# A minibinder against a DUF192 domain-containing protein

## How the starting design sat

Our target was a DUF192 domain-containing protein from Rhodospirillales: MLKRIFLGLTLISLISGTSMPPVLAQSSSGVRFERSSLAIQTASKSHKFSIEIASTERQQQHGLMFRRRMAADAGMLFIYPVPQVITMWMKNTYIPLDMLFIGPDGTIVSIVQRAIPGSLETISSTEPAIAVLEVNGGTVSRLKIKRGDRINYPAFQGTR

We began with this 63-residue minibinder: PMIFFEFYFDESALPESMRKLLKKIKELQKEFEESGKDEKIFQQIQKYKSKFEKAYLKWKAAQ

Structure prediction before any mutation:
């Protein structure tokens, strides 16, 4: 008659197994954007902007939605893989925006000023563009930005 | 935010499969406007746009 007695060998070393549980934060994670900078070269001077980059479909569909404010020198650069006539809207967008449509060489090919917050009306580039820079409404007037001005940003430096 | 696009190049130079994707996108864009900007149609446009862009980049790299 052999009793296997695990007396005192039940080391509750199991308590040392309370390592950090995996974080199961299945939050509806907000869309996140990488930060960078660019310059807008006008006739008189260069204007530096702090930008967020929208390069994925999810980022581009979200854009500046739900933002209540944006710093005067901030913006969002939408970058596309193929030159195209780009159509935008102001769905769920609470701040007025200026939109700068940018050709493959970094030239501003068309401008829309003071797009109306919340509007579902379509806004299209008048020429093929590779990117759109969205900035606060009134920026174009304040800085005297014009069609033909150049955006200085690495993505546009390699086109000859 | 971006809604949709129209490519500015000779579509006849594209493979048939890519031309079919463009045709579907154009049809959906028309339905989107006619439906009063239906959200389900919007998501379909984004799906086909993504398919076309991936195919275009692959095809372009092979040229």
């Amino acid at each position: 008659m052999l009793k296997r007695i695990f007396l005192g060998l039940t080391l509750i070393s199991l308590i040392s197994g309370t390592s950090m549980p995996p974080v199961l934060a299945q939050s509806s994670s907000g869309v996140r954007f990488e930060r960078s900078s660019l310059a807008i070269q006008t006739a008189s001077k260069s204007h530096k902007f702090s930008i967020e980059i929208a390069s994925t479909e999810r980022q581009q569909q979200h854009g500046l939605m739900f933002r209540r404010r944006m710093a005067a020198d901030a913006g969002m650069l939408f970058i596309y893989p193929v030159p195209q006539v780009i159509t935008m809207w102001m769905k769920n967008t609470y701040i007025p925006l200026d939109m700068l449509f940018i050709g493959p060489d970094g030239t501003i090919v068309s401008i829309v000023q003071r797009a109306i917050p919340g509007s579902l009306e379509t806004i299209s580039s008048t020429e093929p563009a590779i990117a759109v820079l969205e900035v606060n409404g009134g920026t174009v007037s304040r800085l005297k930005i014009k069609r033909g001005d150049r955006i200085n940003y690495p993505a546009f430096q390699g086109t000859r | 935010p971006m809604i949709f696009f129209e490519f500015y190049f000779d579509e006849s130079a594209l493979p048939e499969s890519m031309r079919k994707l463009l045709k579907k996108i154009k049809e959906l864009q028309k339905e989107f406007e006619e439906s009063g900007k239906d959200e389900k149609i919007f998501q379909q446009i984004q799906k086909y746009k993504s398919k076309f862009e991936k195919a275009y980049l692959k095809w372009k790299a092979a040229q």

The structures and binding outcomes you will meet here are all computational predictions, not experimental measurements.

The binder's N-terminal strand lay alongside a target strand, making backbone hydrogen bonds with the target's V85, T87 and W89, and also with Q60. Its second helix ran past the target's E57 and Q61 and on toward the loop carrying P81 and V82. Each mutant was made from, and compared with, the current lead, which at first was this design.

## The second helix and the strand beside it

We started with E39Q/E53Q, which was less likely to bind, by the model. In the binder's second helix, E39 had formed a salt bridge with the target's K91, and E53 had rested on the target's P81. Glutamine lacks the charge for that bridge, but the mutant's pose was too uncertain to implicate either edit.

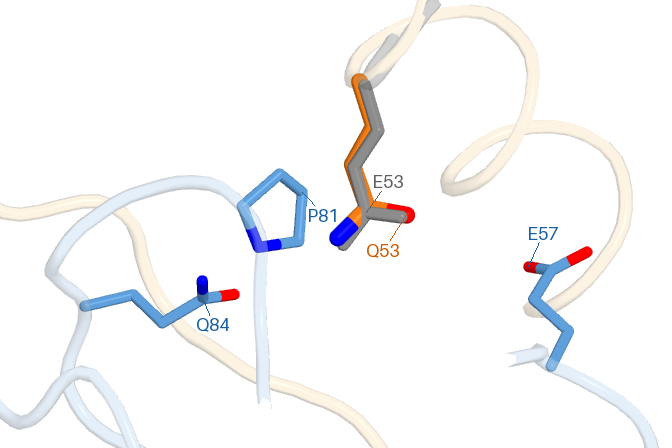
E53Q near the target's E57, P81 and Q84, with the old side chain gray, the new one orange and the target blue. Dashes in these pictures mark polar contacts in a single prediction; the description keeps to bonds found in a majority of the models.

I3L/K37V underperformed in silico. The binder's I3 had nestled against the target's T87, M88 and W89, while its loop residue K37 had reached the target's W89 and L120. Leucine branches farther from the backbone and valine is much shorter than lysine, so either might have spoiled the fit. No reliable pose emerged.

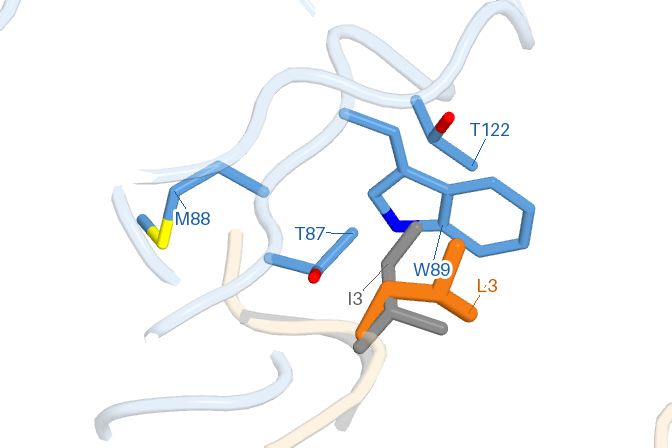
I3L beside the target's T87, M88, W89 and T122.

For F5A/Q46D, the result was a predicted loss. The binder's F5 had touched the target's Q84, and its Q46 had lain against the target's E57 and Q61. Removing a ring and placing an acid near a glutamate were both plausible costs, though the model could not place this mutant with confidence.

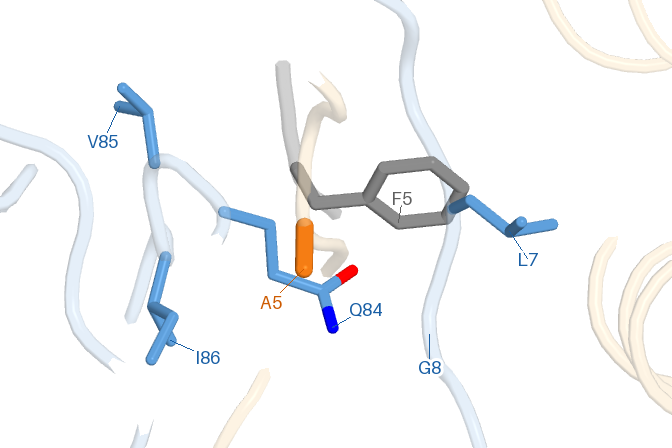
F5A with the target's Q84, V85 and I86.

L57V was predicted to be harmless. The smaller valine, in the second helix, met the target's P81 just as leucine had, so side-chain length seemed to matter little there. The starting design remained the current lead.

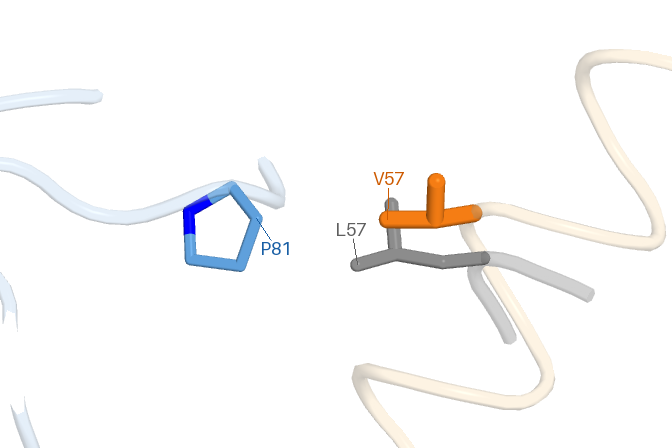
L57V next to the target's P81.

Q46F was expected to be a stronger binder, and it became the current lead. Phenylalanine kept glutamine's neighbours, the target's E57 and Q61, and its flat ring probably covered their methylene groups better. Elsewhere, the binder's Q43 and K49 gained hydrogen bonds to the target's Q61 and Q84, respectively, and its F9 reached the target's V82. Notice that this predicted gain came even though the salt bridge to the target's K91 disappeared.

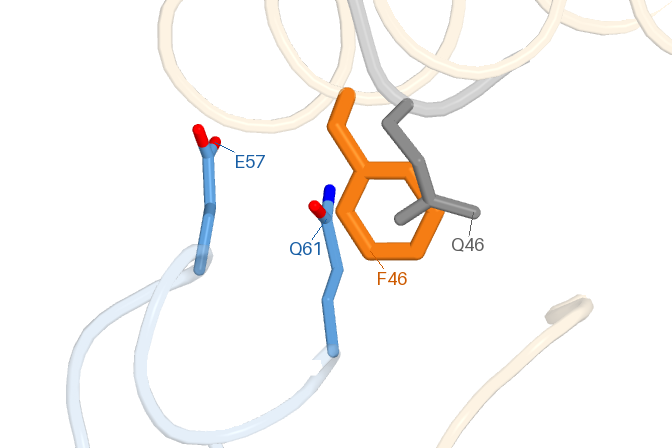
Q46F against the target's E57 and Q61.

I3V/K49A brought a large predicted loss. Valine trimmed a carbon from the side chain facing the target's T87, M88 and W89, and alanine could not make lysine's hydrogen bond to the target's Q84. With two edits and no trustworthy pose, we could not divide the blame.

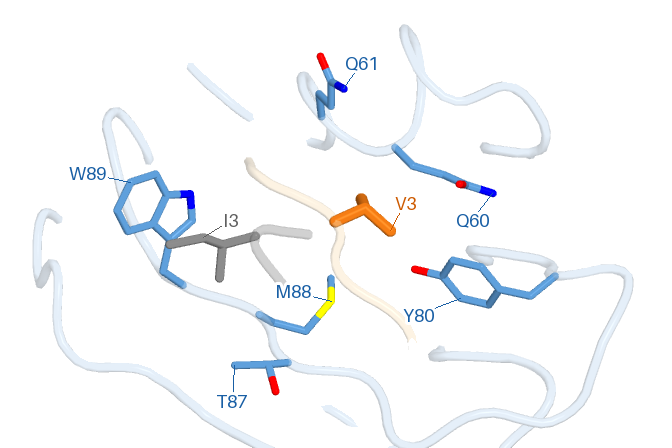
I3V, laid onto the earlier design's pose, with the target's T87, M88 and W89.

F46I/E53D was far less likely to bind, by the model. Isoleucine still touched the target's E57 and Q61, though without a ring. The binder's E53 had by now been contacting the target's P81 and V82 and hydrogen bonding to Q84, and the shorter aspartate kept only P81. The pose shifted, and the binder's K49 also let go of Q84. Lost reach and poorer packing may both have contributed.

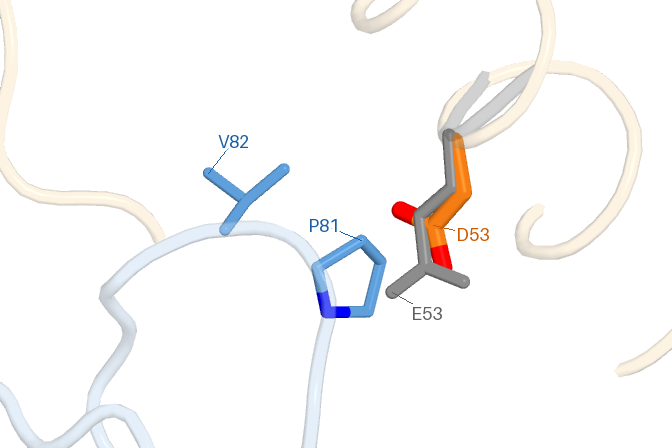
E53D near the target's P81 and V82, with the old binder laid onto the new pose.

## Position 2 and the binder's loops

M2Q/K60R outperformed the current lead in silico and replaced it. Like methionine, the binder's Q2 made a backbone hydrogen bond to the target's Q60 and fitted against Y80, I86 and M88, but its amide added a hydrogen bond to Y80. Binder position 60 had no lasting target contact as either lysine or arginine. Glutamine was therefore the likelier explanation, although it was not tested alone.

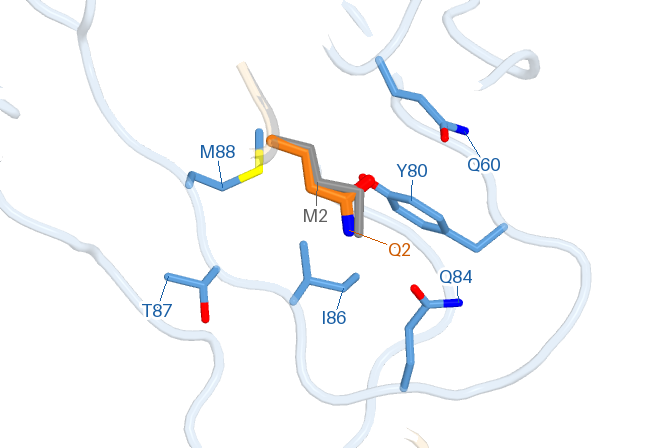
M2Q among the target's Q60, Y80, I86 and M88.

Y8D/K37F gave a predicted gain, and both edits were carried forward. The binder's Y8 had been leaning on the target's V85, whereas aspartate only grazed P128. Binder position 37 just brushed the target's W89 before and after. Elsewhere, the binder's F4 picked up the target's T122, and its L57 moved from the target's P81 to V82. The edited residues' own contacts did not explain the result.

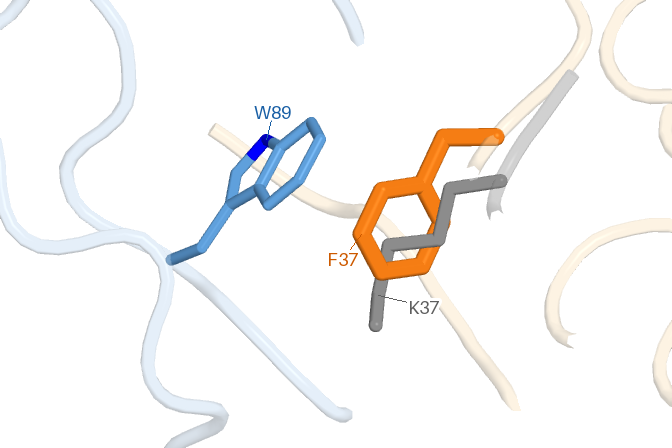
K37F near the target's W89.

## The paired strand and its neighbours

P1Q was predicted to be harmful. The binder's terminal proline had sat among the target's Q61, H62, M65 and W89. Glutamine kept the backbone bond to W89 and added a hydrogen bond to the backbone of the target's K91, but it lost H62, and the binder's Q2 traded the target's Y80 for Q84 as its hydrogen-bond partner. A compact, rigid ring apparently suited this pocket better than a flexible polar chain.

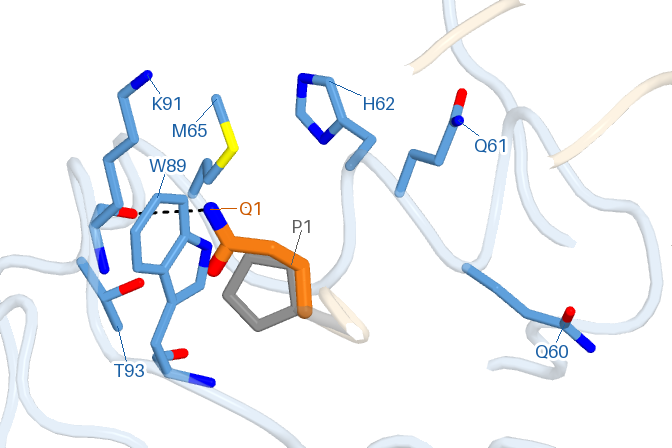
P1Q with the target's Q61, H62, M65, W89 and K91.

I3M/F46M was expected to be a much weaker binder. At binder position 3, methionine reached the target's T122 but gave up M88, and at position 46 it kept the target's Q61 but lost E57. The binder's P1, Q2 and F4 each lost some packing too, and the return of the salt bridge to the target's K91 did not compensate. Flexible methionines may have filled these sites less snugly.

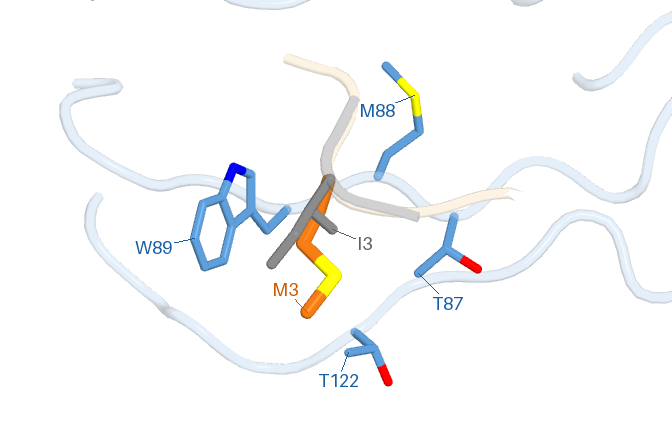
I3M beside the target's T87, M88, W89 and T122.

F4L made no appreciable difference in silico and was not kept. Leucine preserved the backbone bond and packing at the target's T87 while dropping T122, which suggested that the ring's extra reach was dispensable.

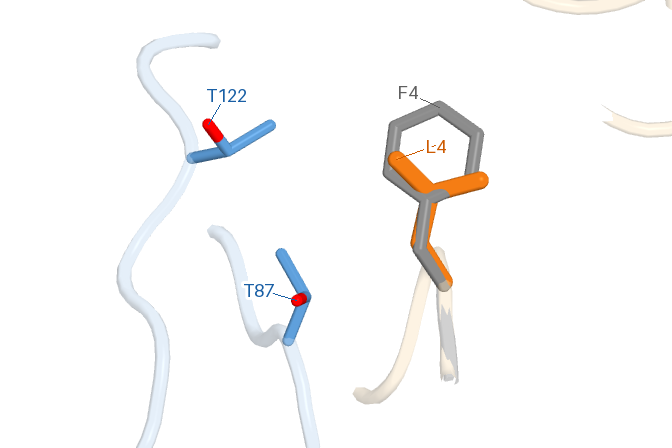
F4L with the target's T87 and T122.

P1Q/L57V came out as a predicted loss. Glutamine again missed the target's H62, valine touched the target's P81 in place of V82, and the binder's F9 also left V82. Since L57V alone had been neutral on an earlier design, the missing proline was the likelier cause.

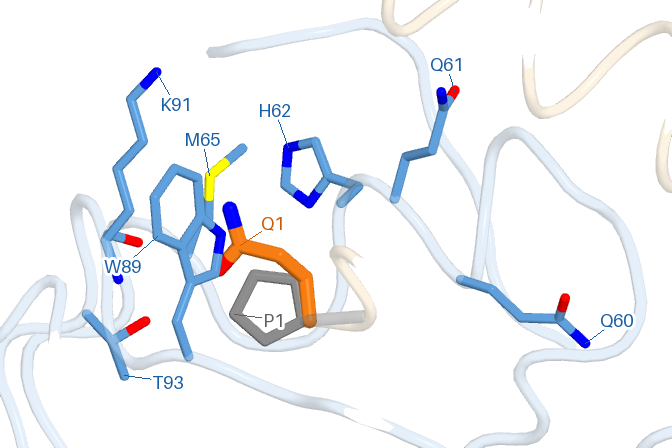
P1Q among the target's Q61, H62, M65 and W89.

P1Q/F4L likewise underperformed in silico. Contacts with the target's H62 and T122 went, as they had with the separate edits, and new hydrogen bonds from the binder's Q2 and S50 did not rescue it. F4L alone had changed little, which again pointed to position 1.

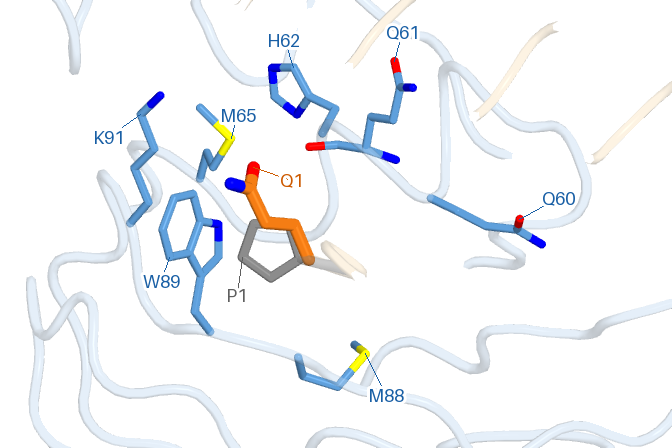
P1Q with the target's H62, M65, M88 and W89.

On its own, I3L was less likely to bind, by the model. Leucine held the backbone bond to the target's T87 and still touched W89, but no longer packed against T87 or M88. Because leucine and isoleucine are isomers, shape was the likely issue. Valine and methionine had also appeared only in mutants that fared worse, consistent with a need for both isoleucine's branching and its length.

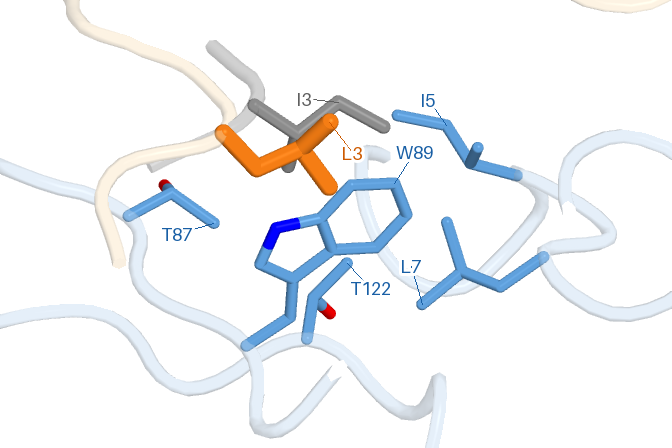
I3L near the target's T87, W89 and T122, with the old binder laid onto the new pose.

F7I was predicted to be very harmful. In the loop just past the binder's strand, phenylalanine had lain against the target's V82 and Q84, whereas isoleucine only skimmed V82, P83 and Q84. The binder's K49 and E53 both lost their hydrogen bonds to Q84, although its Q2 gained one. We can infer that the ring both covered this loop and helped hold the helix against it.

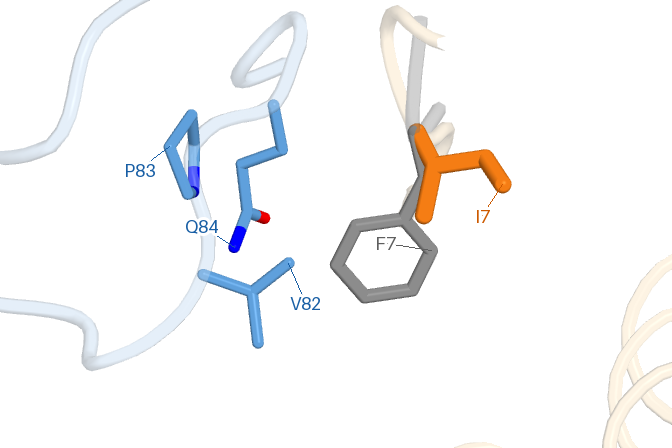
F7I beside the target's V82, P83 and Q84.

Q2M/E6W was expected to be a weaker binder. Methionine kept the packing on the target's Y80, I86 and M88 but lost the hydrogen bond to Y80. Tryptophan, like glutamate, offered only a backbone bond to the target's V85. This fitted a role for the amide at position 2, though the tryptophan could have carried its own cost.

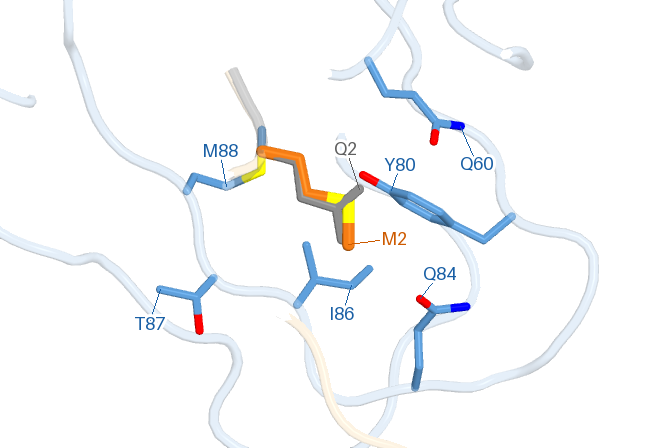
Q2M among the target's Q60, Y80, I86 and M88.

## What this target wants

The best design overall carried M2Q/Y8D/K37F/Q46F/K60R: PQIFFEFDFDESALPESMRKLLKKIKELQKEFEESGFDEKIFQQIFKYKSKFEKAYLKWRAAQ

By the model, it was far more likely to bind than the starting design, and its interface was predicted with confidence.

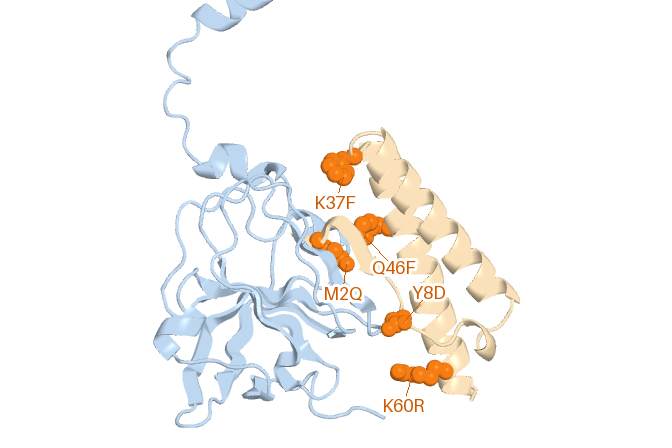
The final complex, with the target pale blue, the binder pale orange and the side chains that differ from the start as orange spheres.

The predictions favored a binder strand paired with the target's V85, T87 and W89, carrying precisely shaped side chains. That meant proline at position 1 for the pocket by the target's H62 and W89, and isoleucine at 3 across the target's T87, M88 and W89. They also favored phenylalanine at 7 over the target's V82 and Q84, and at 46 over its E57 and Q61. Less certainly, they favored glutamine at 2 for the target's Y80, and long polar side chains at 49 and 53 to reach its Q84.

Binder positions 4 and 57 tolerated smaller hydrophobic residues, and the salt bridge to the target's K91 appeared unnecessary. The things to avoid, by these predictions, were a flexible polar residue in place of the terminal proline, aliphatic stand-ins for the rings at 7 and probably 46, and even a seemingly conservative swap at position 3.